Designing a minibinder against a NERD domain-containing protein

The target was a NERD domain-containing protein from Bacillaceae.

Target sequence, possibly a single domain of the protein: MPYKPRTKSRGLQVLHALDKRKKLTNKEKQHYFNLNKGYEGEALFDHFTAKLKCECFILNDLLLETNNTSFQIDCLIITGDKFYIYEVKNYEGDYHYQSDKLFKKPRLEIINPLHQLSRSESLLRQLLLTLGFIPQIDASVVFINPSFTLYQAPLDKPFSFSNPSKSIHEKFK

Starting binder sequence: MNLLSFPIIILTLVLQSFKEEEKDGDDPEEYKEIAMRVFDPLVKILKRNGNKDEIKEFKKAFKKFLKE

Structure prediction before any mutation:
Amino acid sequence: MPYKPRTKSRGLQVLHALDKRKKLTNKEKQHYFNLNKGYEGEALFDHFTAKLKCECFILNDLLLETNNTSFQIDCLIITGDKFYIYEVKNYEGDYHYQSDKLFKKPRLEIINPLHQLSRSESLLRQLLLTLGFIPQIDASVVFINPSFTLYQAPLDKPFSFSNPSKSIHEKFK
Amino acid sequence: MNLLSFPIIILTLVLQSFKEEEKDGDDPEEYKEIAMRVFDPLVKILKRNGNKDEIKEFKKAFKKFLKE
């Protein structure tokens, strides 16, 4: 059981209710679809973290602030003095990685999740320093959807794919 | 020098996250209930270690959060 469980955001709950009543515009339907797909991916990831056997604290869906800057962490796992950040993406289908950019076929560039991860790591480090703690932080992007394929995936980047339970358990042994 | 113990850091992160979510219009009474759920396990960890000063500072920080 996570120490801080994940819940649906207020915005997602409202969009869900409006969708059931057929009151969404096409733009709002797309927004609802994207939010719901993200939540589903995160819930699937929570299934894997719930099986961890280590003494650890699992904090899901953290909304934090440091120096008037807000940031979100999809999952933070704390064991000993080590902090593990996971950015969870539920992308589906074929993508390719080129020149530090992520593309959906045929040539649509999307936001590289490593940039989001790096920002969150830096801000968490700043927050923890203001609390008088110097952390060891291990940050990863998880592509949780089993139908996700990343061509030319870089070996030196902190990506985890589709069946993350083995990778996660190895970090916490 | 480390001014806060590990359980207090965890509590601070969780309580800050709930406070930021409250700014989005969520029910404040629900957040208090969740905060109490966080408090008890951390107190048990602190009591097991026998550090009474940390327990006192932990309870003080939690009371301050509940008044906000």
């Amino acid at each position: 059981m996570p120490y801080k469980p994940r819940t649906k955001s207020r915005g997602l709950q409202v969009l869900h209710a409006l969708d059931k009543r057929k009151k969404l515009t096409n733009k709002e339907k797309q927004h609802y679809f994207n939010l719901n797909k993200g939540y589903e991916g995160e819930a699937l990831f929570d299934h894997f973290t719930a099986k961890l056997k280590c003494e650890c604290f699992i904090l899901n869906d953290l909304l934090l602030e440091t120096n008037n800057t807000s940031f979100q962490i999809d999952c933070l796992i704390i064991t000993g003095d080590k902090f593990y950040i996971y950015e969870v993406k539920n992308y589906e289908g074929d993508y390719h990685y080129q020149s530090d950019k992520l593309f959906k076929k045929p040539r649509l560039e999307i936001i590289n999740p490593l940039h989001q991860l790096s920002r969150s790591e830096s801000l968490l480090r700043q927050l923890l320093l203001t609390l008088g703690f110097i952390p060891q932080i291990d940050a990863s992007v998880v592509f949780i959807n089993p139908s996700f394929t990343l061509y030319q995936a870089p070996l030196d980047k902190p990506f985890s794919f589709s069946n993350p339970s083995k990778s996660i358990h190895e970090k916490f042994k | 020098m480390n001014l806060l113990s590990f359980p207090i850091i965890i509590l601070t992160l969780v309580l800050q996250s709930f406070k930021e979510e409250e700014k989005d219009g969520d029910d404040p009474e629900e957040y208090k209930e969740i905060a109490m759920r966080v408090f008890d396990p951390l107190v048990k960890i602190l009591k097991r270690n026998g550090n009474k000063d940390e327990i006192k500072e932990f309870k003080k920080a939690f009371k301050k959060f509940l008044k906000e």

All structures and outcomes here were computed by structure prediction, and none was measured.

The first design made two mutations in the binder, E21->P in helix 1 and L42->I in helix 2. The starting binder could not be placed reliably on the target, so neither old residue had known contacts. The pair was predicted to be deleterious, and the start remained the reference, meaning the best design so far. Proline lacks the amide hydrogen that helices depend on and may have disturbed helix 1.

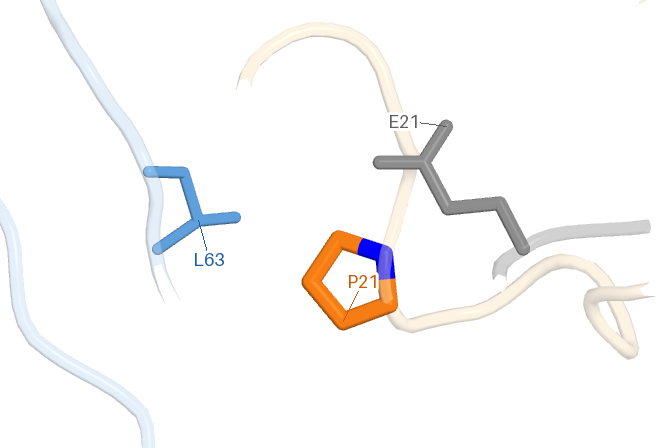
E21->P near target L63, with the old binder laid onto the new pose, the old side chain gray, the new one orange and the target blue. Here and below, any dashes link polar atoms that lie close in one sampled model; a bond that most other predictions lack is treated as absent in the text.

Design 2 tried I10->M and S17->L, both in helix 1 and again without known partners. It was predicted to bind worse and was dropped. Although leucine made position 17 larger and nonpolar, no dependable pose emerged to explain the result.

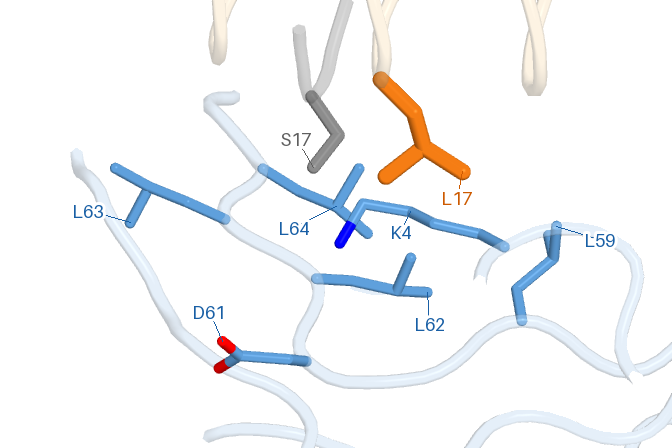
S17->L among target K4, L59, D61, L62, L63 and L64.

Design 3 combined L4->I, I9->F and F18->A in helix 1 with R37->Y in helix 2, still on the unplaced starting binder. It was inferior by the score, so the reference stood. Its placement was also uncertain, and no single mutation could be blamed.

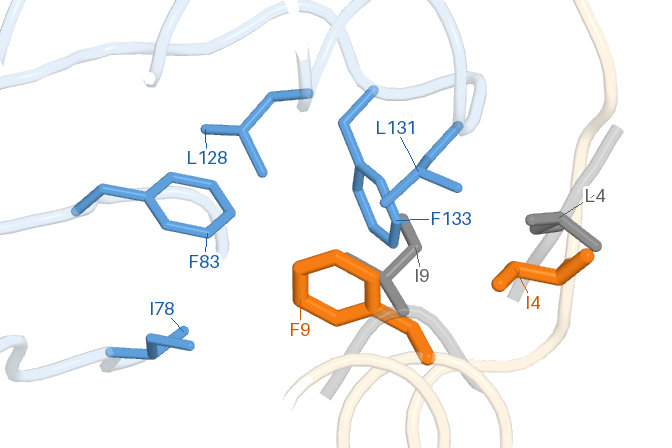
I9->F and L4->I, shown with target I78, F83, L128, L131 and F133.

Design 4 changed two loop residues whose contacts were likewise unknown, M1->Q and D26->M. Together they were predicted to boost binding, and this became the reference. The binder now had a defined position on the target, yet neither Q1 nor M26 touched it consistently. Their contacts did not explain the gain, which may have been indirect.

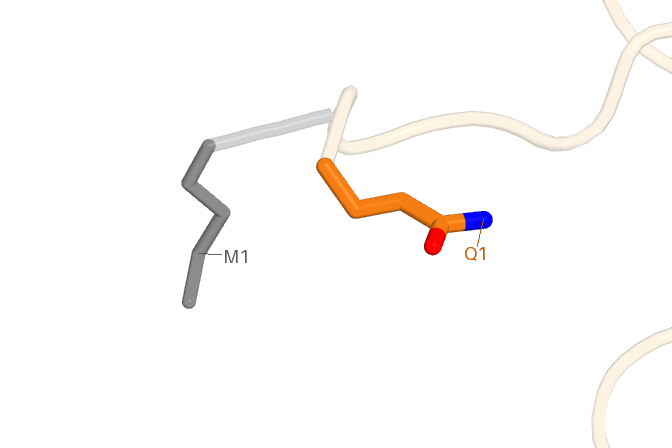
M1->Q, with the old binder laid onto the new pose and no target residue near enough to draw.

Design 5 introduced S17->A and E21->K in helix 1. Binder S17 had rested against target L62 and L63 and hydrogen bonded to the L63 backbone, while E21 had formed a salt bridge with target K4. The pair was computed to be unfavorable and was discarded. The pose became uncertain again. Alanine has no hydroxyl for the hydrogen bond, and lysine would put a positive charge beside target K4, so either mutation could have removed a polar anchor.

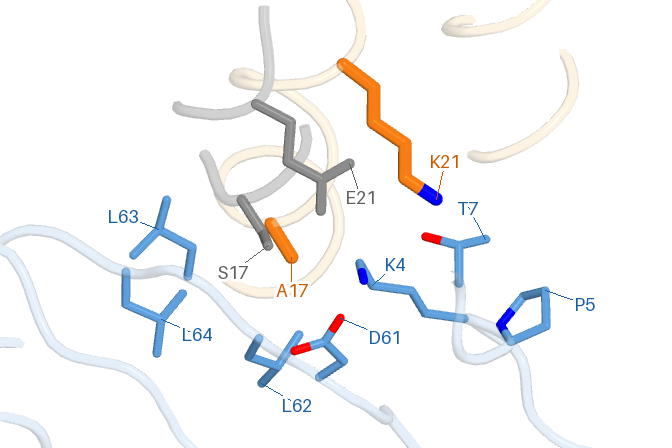
S17->A and E21->K beside target K4, P5, T7 and D61 through L64.

Design 6 paired F6->Y in helix 1 with P41->G in helix 2. Binder F6 had sat among target I78, G80, D81, F83 and F133, whereas P41 had only grazed target Y3. The design was predicted to bind better, and both mutations were kept. Y6 retained most of the packing and added a hydrogen bond to the target G80 backbone, while G41 stayed marginal. Binder I10 gained target I78, though L13 lost its packing with target L127 and S17 with target L63. The new hydrogen bond was a plausible cause, but so was removing a proline from a helix.

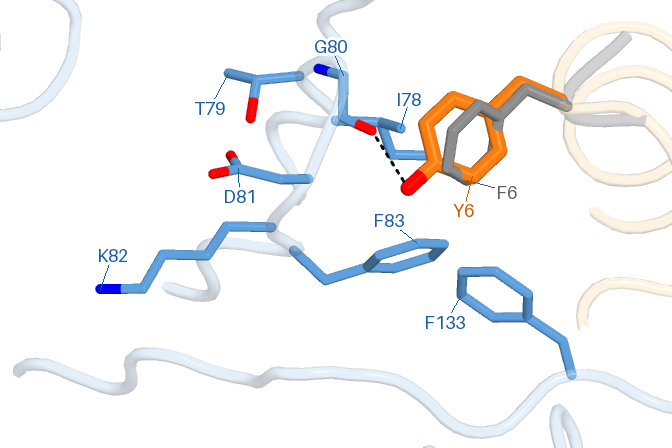
F6->Y with target I78 through F83 and F133.

Design 7 placed phenylalanine in each helix, through D24->F and L42->F. Binder D24 had scarcely reached target R10, and L42 had lain against target Y3 and F57. The mutations were predicted to diminish binding and were not kept. F24 met target L63, F42 had the same partners as the leucine, and the backbone of binder G25 gained a hydrogen bond to target R10. These added contacts did not account for the decline.

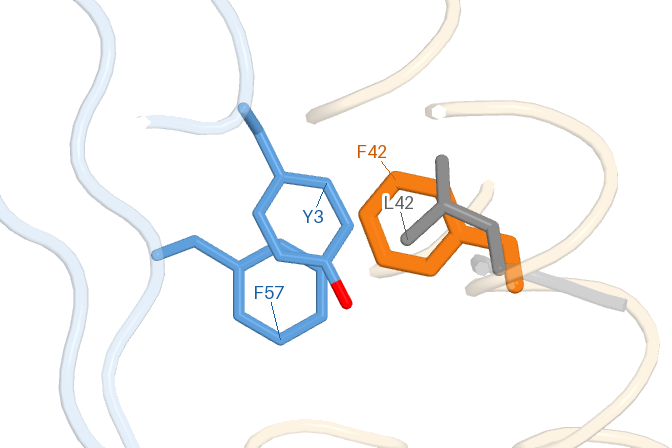
L42->F next to target Y3 and F57.

Design 8 made the single mutation I9->L in helix 1, where isoleucine had contacted target F133. It was predicted to be beneficial and joined the reference. L9 reached target F83 and L128 as well as F133. Nearby, binder Y6 gained target F57, I10 traded target I78 for Y3, and V14 lost target L59. Leucine has the same size as isoleucine but branches farther from the backbone, which probably suited the shape of this hydrophobic patch.

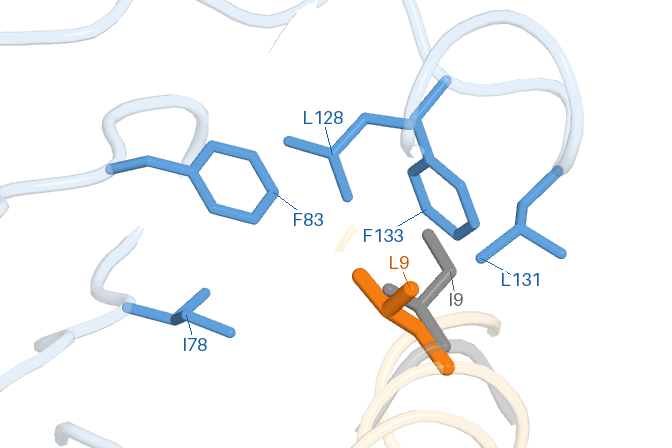
I9->L among target I78, F83, L128, L131 and F133.

Design 9 tested V38->A in helix 2, shortening a side chain that had leaned on target Y3. The result was inferior by the score, and valine stayed. A38 made a backbone hydrogen bond to target Y3 in place of the packing. Binder V14 and L42 gained hydrophobic contacts, but L13 lost target L59, and S17 and F18 both lost target K4. The smaller residue may have let the helices settle less favorably.

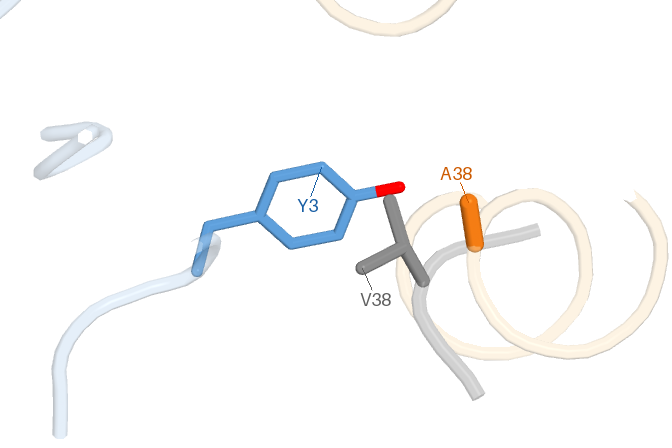
V38->A beside target Y3.

Design 10 made L13->W in the middle of helix 1, where leucine had contacted target L59 and L64. It was predicted to bind far worse, so L13 was retained. The binder no longer had a reliable placement. The likeliest reading was that the bulky indole ring did not fit a site that accommodated leucine, even though both are hydrophobic.

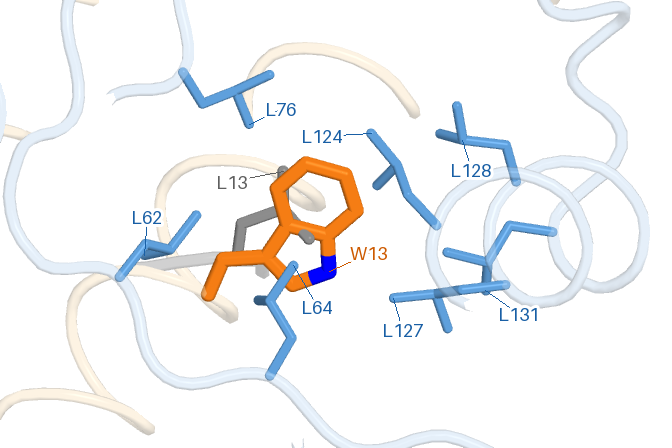
L13->W amid target L62, L64, L76, L124, L127, L128 and L131.

Design 11 trimmed a helix 1 side chain with I10->V. The isoleucine had touched target Y3 and F57. This mutation was computed to be favorable and was carried forward. V10 kept both partners, while in helix 2 binder L42 gained target F57 and I45 gained target Y3. Removing one carbon may have let the second helix approach these aromatic rings.

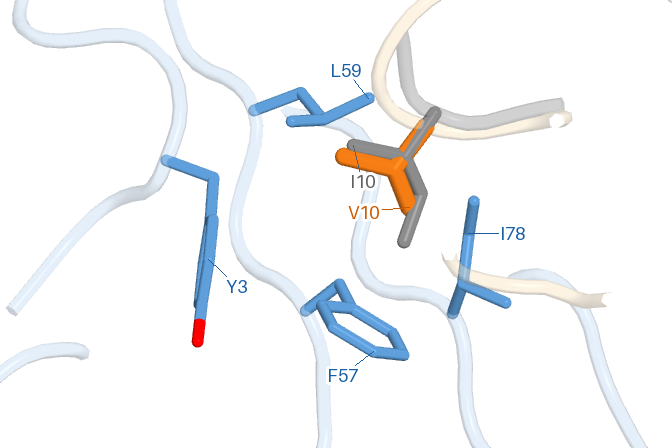
I10->V with target Y3, F57, L59 and I78.

Design 12 combined V14->F and E21->P in helix 1. Binder V14 had lain against target K4, and E21 had paired with that lysine's charge while touching target L63. The design was predicted to be strongly deleterious and was set aside. No trustworthy pose remained. Proline removed the acidic group and could have distorted the helix, consistent with the first design, but crowding by F14 was also possible.

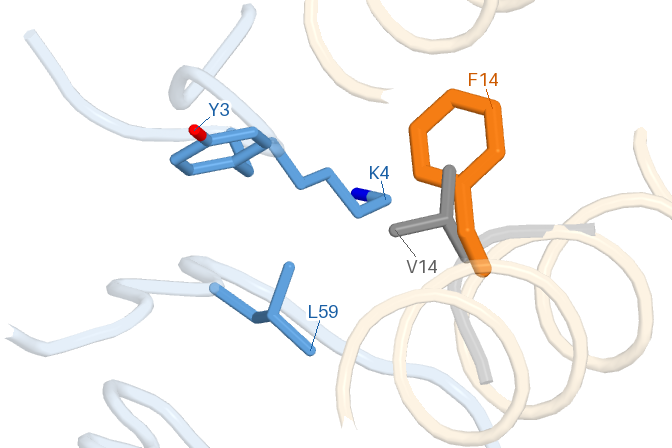
V14->F near target Y3, K4 and L59.

Design 13 carried Q1->E at the amino terminus and L9->F in helix 1. Binder Q1 had brushed target G132 and F133, and L9 had nestled against target F83, L128 and F133. The pair was predicted to diminish binding greatly, leaving the reference unchanged. The binder's position became unresolved. Phenylalanine had also appeared at position 9 in design 3 and may have been too large there, although it was never tested alone.

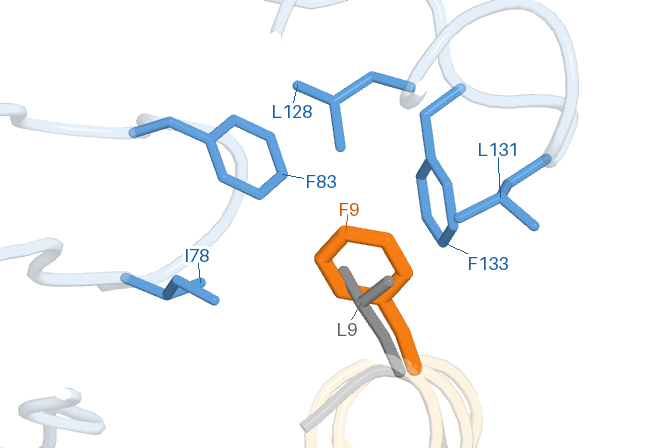
L9->F among target I78, F83, L128, L131 and F133.

Design 14 joined E20->R in helix 1 to V38->A in helix 2. Binder E20 had touched target L63 and E65, bringing two negative charges close, and V38 had contacted target Y3. The design was superior by the score, and both mutations entered the reference. R20 lay along target L63, L64 and E65, forming a salt bridge with E65 and a hydrogen bond with target S70. A38 still touched target Y3. Binder S17 regained packing with target L63, while V14 lost target K4 and I45 lost target Y3. Since V38->A alone had been unfavorable in an earlier reference, turning repulsion into attraction at position 20 was the more probable source of the gain.

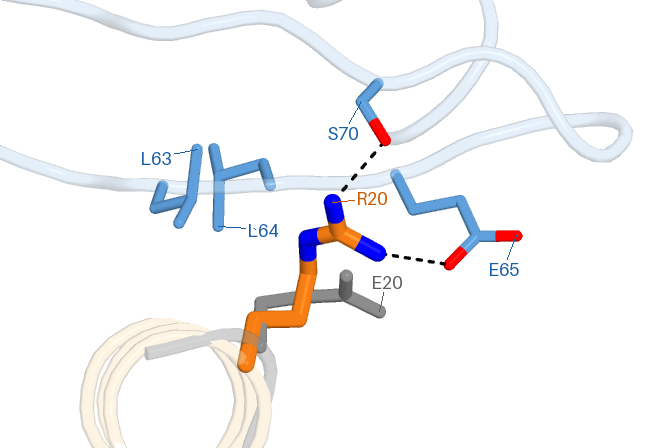
E20->R beside target L63, L64, E65 and S70.

Design 15 made N2->S in the opening loop, P7->A and L15->I in helix 1, and Y31->M in helix 2. None of the old residues had a persistent target contact. The set was predicted to boost binding and was adopted. The new residues made no lasting contacts either, and binder V10, Q16 and S17 lost packing with target L59, L64 and L63, respectively. Replacing a helical proline may have steadied the binder, but the contacts offered no explanation.

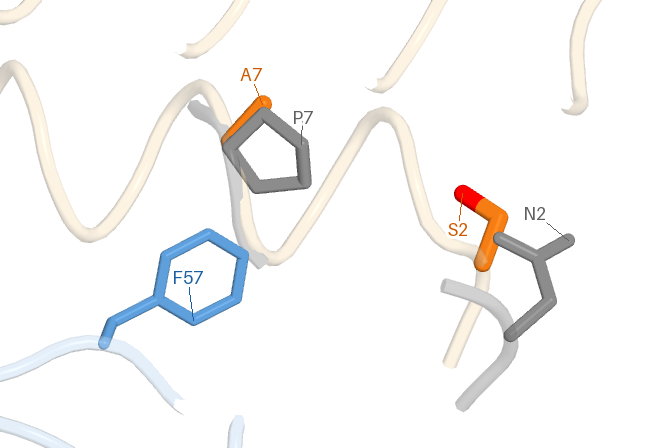
N2->S and P7->A, shown with target F57.

Design 16 made Y6->I and R20->N in helix 1, and I34->W and A38->D in helix 2. Binder Y6 had engaged target I78, G80, F83 and F133, and R20 had engaged target L63 through E65 and S70. Binder I34 and A38 had touched target P5 and Y3, respectively. The combination was predicted to be roughly neutral, and the reference was kept. I6 contacted target F57 and F133 without the bond to G80, and N20 gave up the salt bridge but hydrogen bonded to the target L63 backbone. W34 covered target Y3 and P5 and bonded to the Y3 backbone, while D38 stayed against target Y3. Gains around position 34 may have offset losses at 6 and 20.

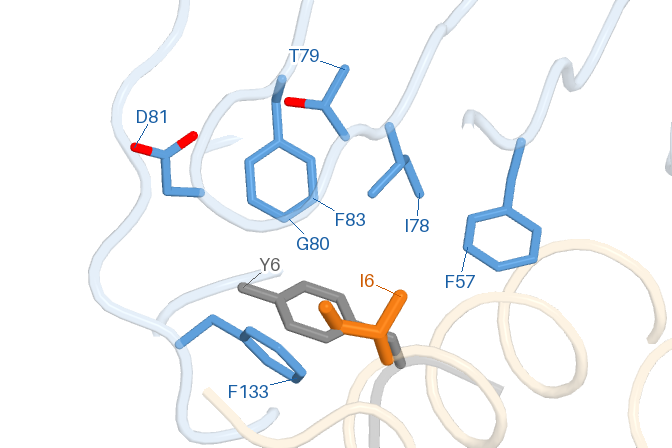
Y6->I with target F57, I78 through D81, F83 and F133.

The best design overall was design 15, which had a confidently modelled interface and was predicted to bind far better than the start. It carried M1->Q, N2->S, F6->Y, P7->A, I9->L, I10->V, L15->I, E20->R, D26->M, Y31->M, V38->A and P41->G.

Final binder sequence: QSLLSYAILVLTLVIQSFKREEKDGMDPEEMKEIAMRAFDGLVKILKRNGNKDEIKEFKKAFKKFLKE

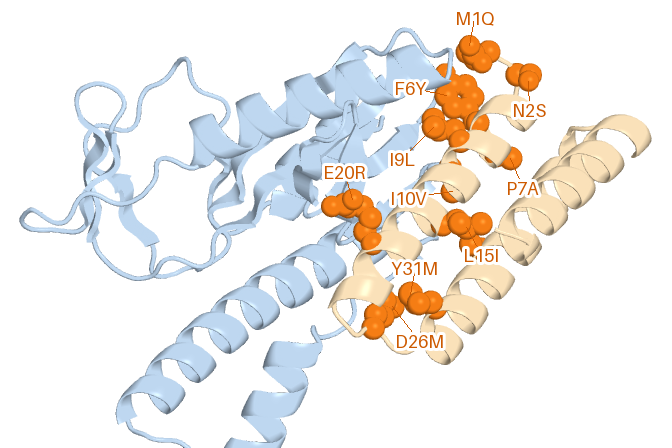
The final complex, with the target pale blue, the binder pale orange and side chains that differ from the start as orange spheres.

For this target, the predictions favored a first helix with closely sized hydrophobic side chains: leucine at 9 against target F83, L128 and F133, valine at 10 against target Y3 and F57, and leucine at 13 against target L59 and L64. Beside them, tyrosine at 6 offered a ring to target I78, F83 and F133 and a hydrogen bond to the target G80 backbone. On helix 2, nonpolar I34, A38, L42 and I45 covered target P5, Y3 and F57.

Farther along helix 1, the favored residues were polar: serine at 17 to bond with the target L63 backbone, arginine at 20 opposite target E65, and glutamate at 21 opposite target K4. The predictions argued most directly against tryptophan at 13. With less certainty, because these mutations came in combinations, they also argued against phenylalanine at 9 or 14, proline within the helices, loss of the hydroxyl at 17, and like charges facing target K4 or E65.